# Substitutions in a minibinder against bacterial phosphoglycerate mutase

The target was a bacterial phosphoglycerate mutase.

Target sequence: MKKTLHLFRHGETDWNAIRRLQGHTDIPLNDEGRKQARGLQKYFAENPVDVFYSSDLKRAHETAQLANFVLQKPLTTSPELRESFLGDLEGKTRDEVFVLYGEEDWQRWSSVRAEDADFCLPGAESSRETVSRVLRFLTRFCQEHDFTSAGICTHGLVMRRLLHSLNPELKSLIAVPNCRVYPITYDLELKKFHFNHSE

Starting binder: MSNEELLKELTEKIKGKSRDLSRRLLVAYINQHFVEAIEKDPNYDQNKIVDVLYKAKKKFPEQTKEAIKILYKNLLPEEYQEKMKKLI

Predicted complex (target, then binder):
Amino acid sequence: MKKTLHLFRHGETDWNAIRRLQGHTDIPLNDEGRKQARGLQKYFAENPVDVFYSSDLKRAHETAQLANFVLQKPLTTSPELRESFLGDLEGKTRDEVFVLYGEEDWQRWSSVRAEDADFCLPGAESSRETVSRVLRFLTRFCQEHDFTSAGICTHGLVMRRLLHSLNPELKSLIAVPNCRVYPITYDLELKKFHFNHSE
Amino acid sequence: MSNEELLKELTEKIKGKSRDLSRRLLVAYINQHFVEAIEKDPNYDQNKIVDVLYKAKKKFPEQTKEAIKILYKNLLPEEYQEKMKKLI
Repeated sequence: MKKTLHLFRHGETDWNAIRRLQGHTDIPLNDEGRKQARGLQKYFAENPVDVFYSSDLKRAHETAQLANFVLQKPLTTSPELRESFLGDLEGKTRDEVFVLYGEEDWQRWSSVRAEDADFCLPGAESSRETVSRVLRFLTRFCQEHDFTSAGICTHGLVMRRLLHSLNPELKSLIAVPNCRVYPITYDLELKKFHFNHSE
Repeated sequence: MSNEELLKELTEKIKGKSRDLSRRLLVAYINQHFVEAIEKDPNYDQNKIVDVLYKAKKKFPEQTKEAIKILYKNLLPEEYQEKMKKLI
């Protein structure tokens, strides 16, 4: 028996528009982000779900509220679905991070390669920490709740790190634009998530 | 997009679909169309929303009645909600 999770990234914020790192800073959706999130209404009209969960950060919660307009299903938040913790990187642009830590260390921390999974910039989550936190939540959610499919609103770095961990055969970095949806499945018998993606 | 173009597009999108899928598509398309229209024109005549729902109800009575229940409280200012009740 399989459960389907429709993972989706929150809509645009002003900090997305100017390439400023957000992490746990609670920046709300901008007008473009709300428009993007309303676009999810057509997706969920065609792909109905039984329940929604979102990160408790405003940008994710509001995106899920807008996405849920058609279905009007229960929506719960969880801090376990938050973006990767960025520590001192919050509020910085990538250029500012390159000045502080160098491009090589940024590339290792943002990498989806297995050899970089435990690397972290000071005070930030590593890829392994992000994936472990989110997988523990999603596994518990799939095992302990009675549903067939769910909408899960989370964040860009979470989705990139998670999806590559679920499909290590991907050769290219998967694109995760605002409000992009990627379905994954959980096999209750095998107790495993699966992500299939054709580039 | 005009109201007539919206109704034509809706008719094509929901032709042959189940009652539940038709209701969901009606809600999504109507909501997005009018939210976008209101955002572009603060003086947009919201009676045009009621007109679209009236015409959709003539073509798809049960699906539209169900769609109105969701749209009723979420799309229009309170003053238009009484007009919407008459369509149910």

All structures and outcomes here were computed rather than measured, with each substitution judged by how a predicted interface scored.

## The binder's second helix

Trial 1 combined Q32M, H33Y and L71I and ranked level with the starting design, which remained the template, the best design so far. Binder Q32 had only grazed target R38, G39 and K42, and M32 found no lasting partner; neither did histidine or tyrosine at 33. On helix 4, I71 gave up the leucine's contact with target F69. Elsewhere, binder L21 gained target E46 while binder A28 lost target K42, so these shifts were probably minor or offset one another.

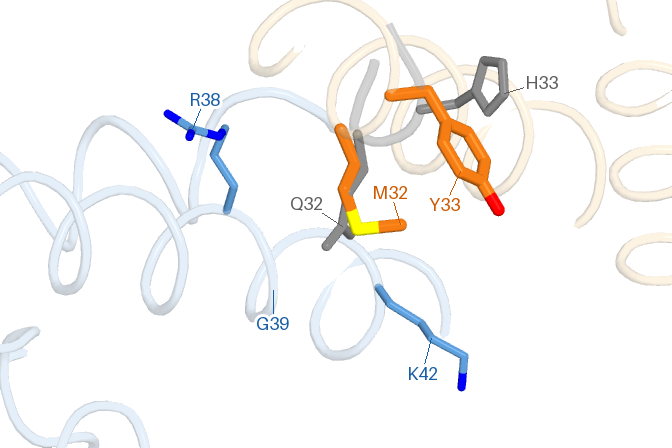
Q32M and H33Y with target R38, G39 and K42, showing old side chains in gray, new ones in orange and target residues in blue. Here and below, any dashes link polar atoms that lie close in one sampled model; some don't hold up in repeat predictions, and the text doesn't count them.

Trial 2, with R24V, N31F and Q32V, scored far below the template. Binder R24 had hydrogen-bonded to the backbone of target A45 and lain against A45, P48, V70 and L71, while binder N31 had hydrogen-bonded to target Q41. The variant could not be placed reliably. Valine has neither arginine's reach nor its side-chain donors, a plausible cost, but the three substitutions could not be separated.

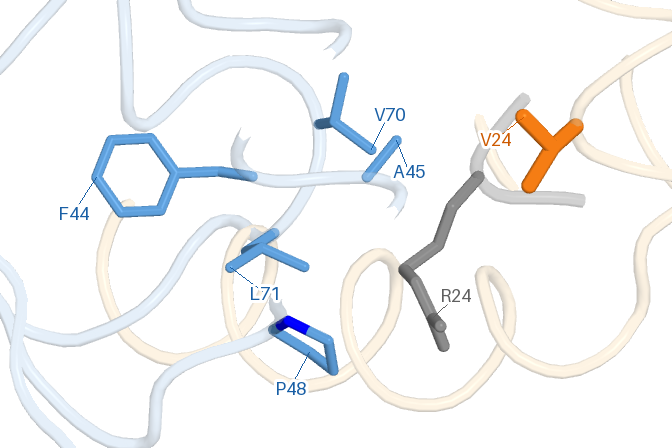
R24V laid onto the template's pose, with target F44, A45, P48, V70 and L71.

In trial 3, N31M alone was predicted to be severely damaging. The asparagine had touched target F69 as well as bonding to Q41, and with methionine no convincing complex emerged. A flexible thioether may have given up the polar contact without supplying packing of the right shape in return.

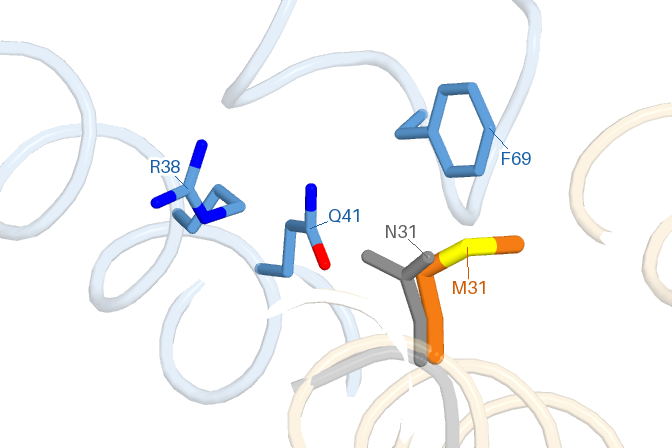
N31M beside target R38, Q41 and F69.

## Facing target Q41 and K42

Y29W, in trial 4, ranked far worse. Binder Y29 had rested against target K42, whereas the variant had no dependable binding mode. Tryptophan can also lie along a lysine, so the old contact does not explain the loss, although the larger ring may have fitted poorly.

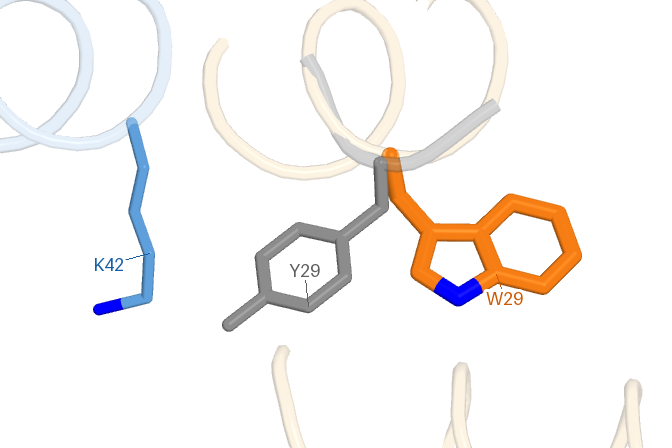
Y29W next to target K42.

Trial 5 introduced A28E, which was predicted to weaken binding greatly. The alanine's methyl group had sat against target Q41 and K42, and the glutamate variant's position was uncertain. A nearby lysine might seem to invite an acid, but partly burying a carboxylate probably cost more than any charge pairing could repay.

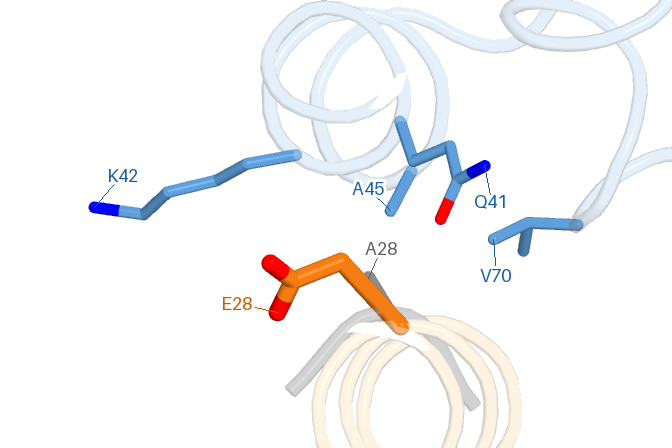
A28E among target Q41, K42, A45 and V70.

Trial 6 made N31Y, which scored above the template and was carried forward. The hydrogen bond to target Q41 disappeared, and the tyrosine instead packed against both Q41 and F69. Binder L21 also picked up target E46, while binder A28 lost target K42. The hydrogen bond was therefore dispensable. Since methionine had fared so poorly, the gain likely reflected the shape of the phenol ring more than hydrophobicity alone.

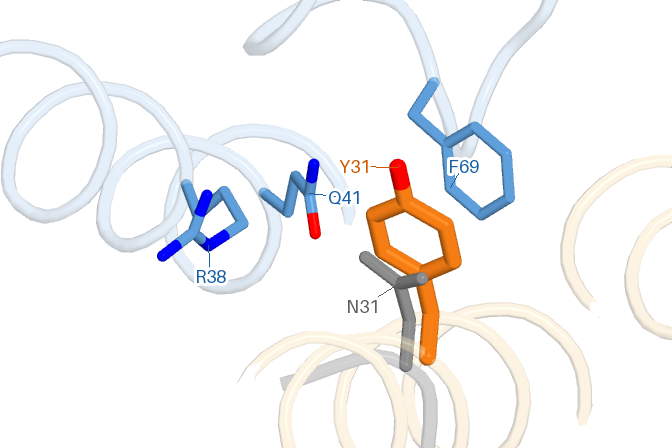
N31Y with target R38, Q41 and F69.

In trial 7, A28V was predicted to be advantageous and joined Y31 in the template. Alanine by then touched only target Q41, whereas valine reached Q41, K42 and V70. Its two extra methyl groups apparently filled spare room between two target helices without bringing in a charge.

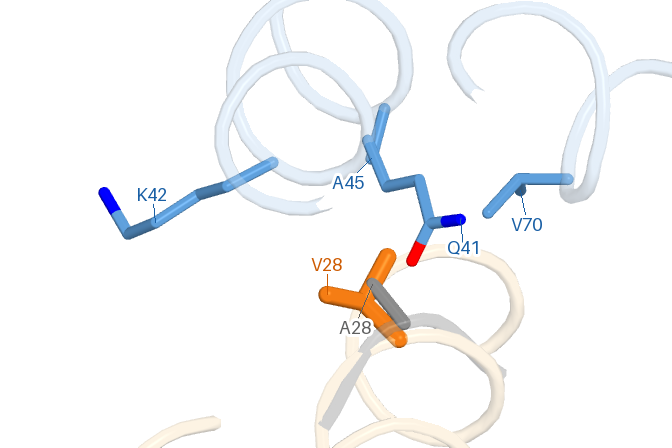
A28V among target Q41, K42, A45 and V70.

## Along the surface from target F69 to R38 and E46

Trial 8 brought together L21Y, Y31W and N74W, and it ranked far below the new template. Binder L21 had contacted target E46, and binder Y31 and N74 had both leaned on target F69. No trustworthy arrangement was found for the variant. Two tryptophans may have crowded the same phenylalanine, though the tyrosine at 21 could also have contributed.

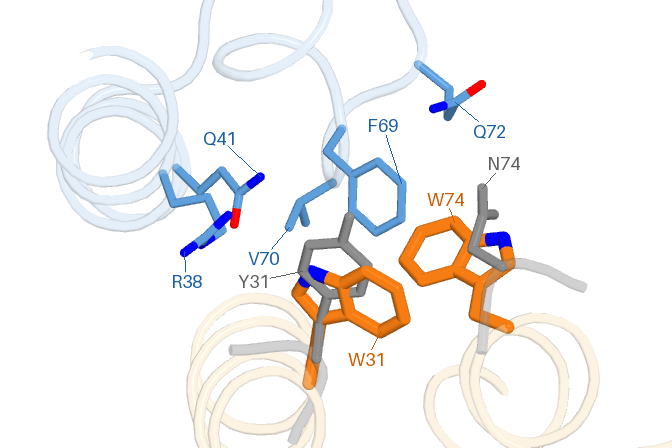
Y31W and N74W with target R38, Q41, F69, V70 and Q72.

Q32N, in trial 9, was predicted to be tolerated, with no clear gain, and was not kept. In this template, binder Q32 hydrogen-bonded to target Q41 and the backbone of R38. The shorter asparagine bonded to both residues and also packed against R38, while binder V28 lost touch with target V70. The two amides seemed to do much the same job.

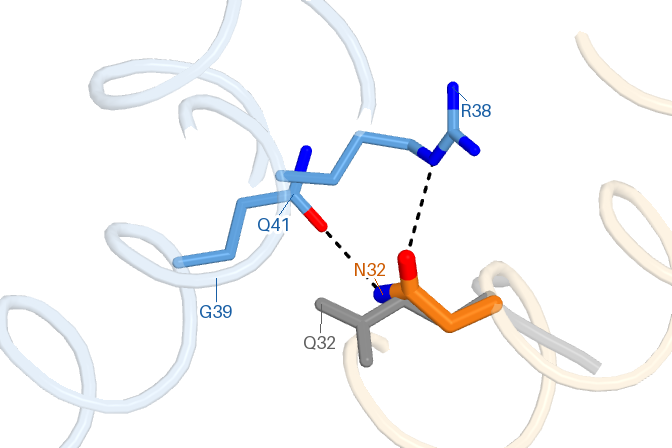
Q32N near target R38, G39 and Q41.

Trial 10 tested L25E and scored far lower than the template. Binder L25 had only brushed target K42, A45 and E46, yet the variant could not be docked with confidence. So little packing hardly accounts for the drop; repulsion between the new carboxylate and target E46 is one possibility.

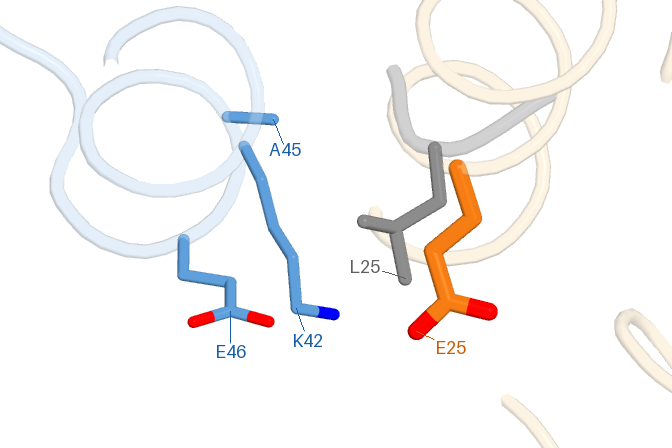
L25E with target K42, A45 and E46.

In trial 11, R24Q, V28L and I70L together were predicted to be highly damaging. In the template, binder R24 bonded to the backbone of target A45, binder V28 fitted against target Q41, K42 and V70, and binder I70 met target F69. The new contacts were too uncertain to read. Glutamine may have been too short, or leucine at 28 too long, but neither was tested alone.

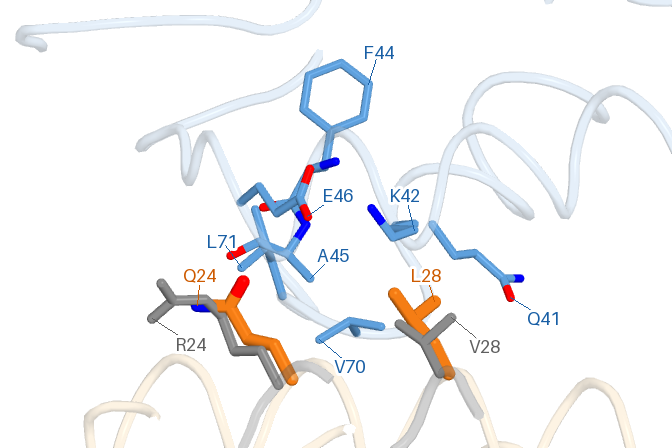
R24Q and V28L laid onto the template's pose, with target residues including Q41, K42, A45 and V70.

Trial 12 combined L25F, V28L and V35A and ranked much worse, leaving no credible complex. It enlarged two binder side chains near target K42 and trimmed the valine that had packed against target R38. Crowding in one place, lost packing in the other, or both could have been responsible.

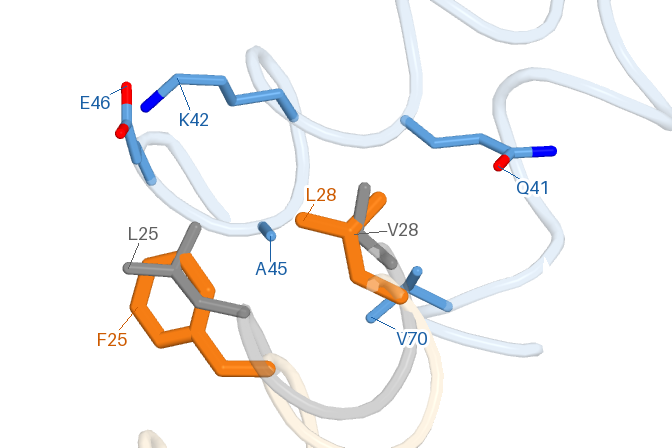
V28L and L25F with target Q41, K42, A45, E46 and V70.

With Y29Q, trial 13 scored far below the template. Binder Y29 by then made only glancing contact with target K42, and glutamine made no persistent contact at all. That small difference does not explain the result. As tryptophan had also ranked poorly, tyrosine may have had a specific role in supporting the binder's own structure.

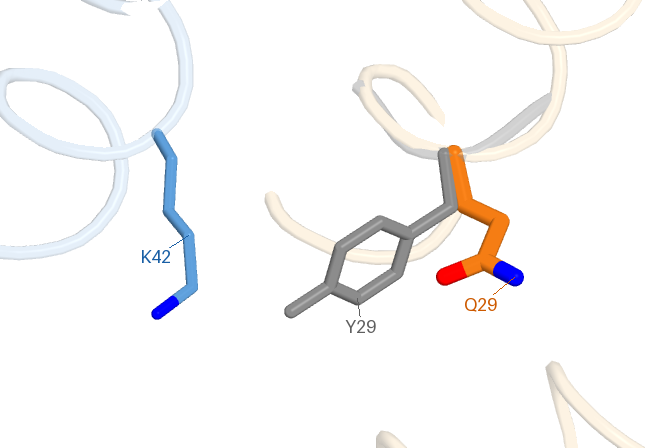
Y29Q beside target K42.

## Between target V70 and R38

Trial 14, comprising V27M, Q32N and A67S, was predicted to strengthen binding, and all three substitutions entered the template. Binder M27 lay against target F69 and V70, as valine had. Binder N32 again bonded to target R38 and Q41 and added packing against R38, while position 67 had no stable target contact before or after. Binder L71 also gained contact with target F69. Because Q32N alone had been neutral, the gain presumably involved M27, S67 or the combination.

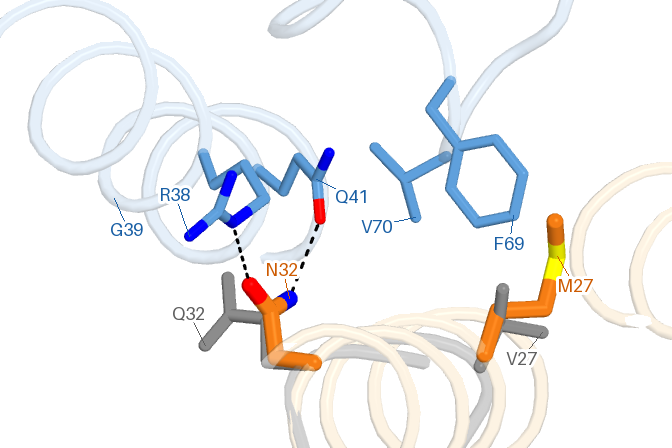
Q32N and V27M with target R38, G39, Q41, F69 and V70.

V28E, in trial 15, ranked far worse than this template. The glutamate still touched target Q41 and K42, but it lost V70 and formed no salt bridge with the lysine. Together with A28E, this suggested that the site favored a compact nonpolar group over an acid.

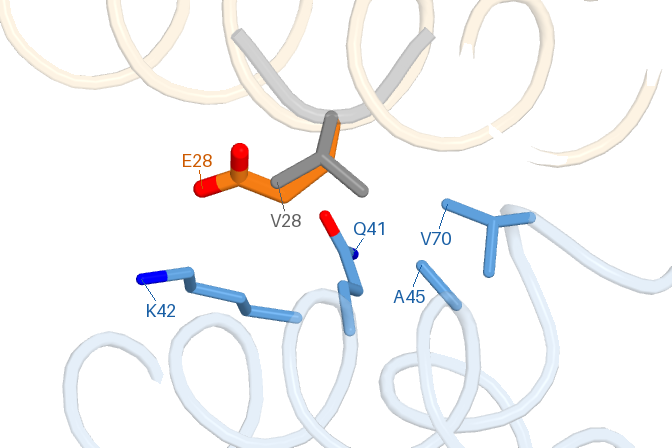
V28E among target Q41, K42, A45 and V70.

Trial 16 made R24G, V28L and N32E, a set predicted to weaken binding sharply. No reliable placement remained. Glycine removed the side chain that had spanned target A45, P48 and V70, and it may have loosened the binder's helix. Leucine added bulk at 28, and glutamate replaced the amide that had bonded to target R38 and Q41. Any of these could have mattered.

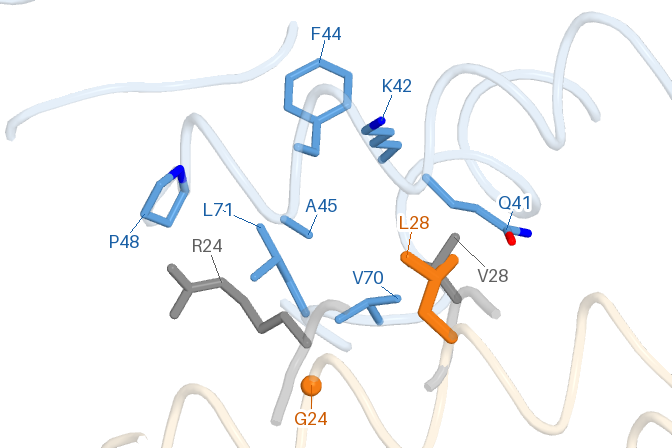
V28L and R24G with target residues including Q41, K42, A45, P48 and V70.

## The whole interface

The best design came from trial 14. It carried V27M, A28V, N31Y, Q32N and A67S, ranked far better than the start, and had a confidently predicted interface.

Final binder: MSNEELLKELTEKIKGKSRDLSRRLLMVYIYNHFVEAIEKDPNYDQNKIVDVLYKAKKKFPEQTKESIKILYKNLLPEEYQEKMKKLI

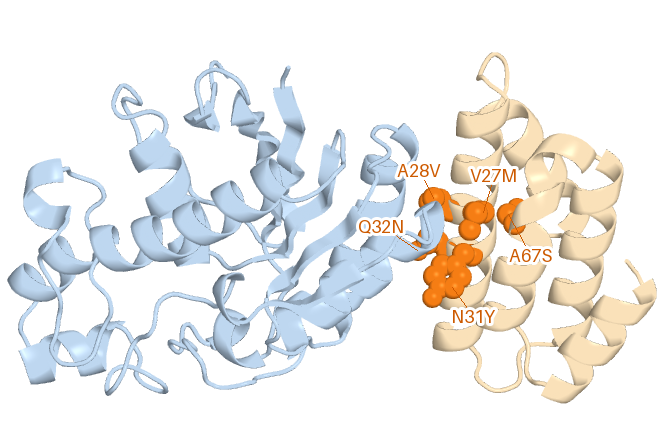
The final complex, with the target in pale blue, the binder in pale orange and side chains that differ from the start as orange spheres.

The predictions favored a binder whose second helix carried most of the interface, with nonpolar packing around target F69 and V70. At binder position 28 they preferred valine to alanine, and at 31 tyrosine to asparagine or methionine; these were the gains traced to single substitutions. Binder M27 extended that patch, and I70, L71 and N74 on helix 4 gathered around target F69.

Polar contacts flanked this center. On one side, binder R24 reached the backbone of target A45, and binder L21 met target E46. On the other, either amide at binder position 32 bonded to target R38 and Q41, while binder V35 packed against that arginine and binder E39 formed a salt bridge with it.

The predictions disfavored glutamate at binder positions 25 and 28, methionine at 31, and both replacements of Y29, despite that residue's light contact. Shortening R24, placing leucine at 28 and putting tryptophans at 31 and 74 also looked best avoided, although those substitutions were only seen in combination with others.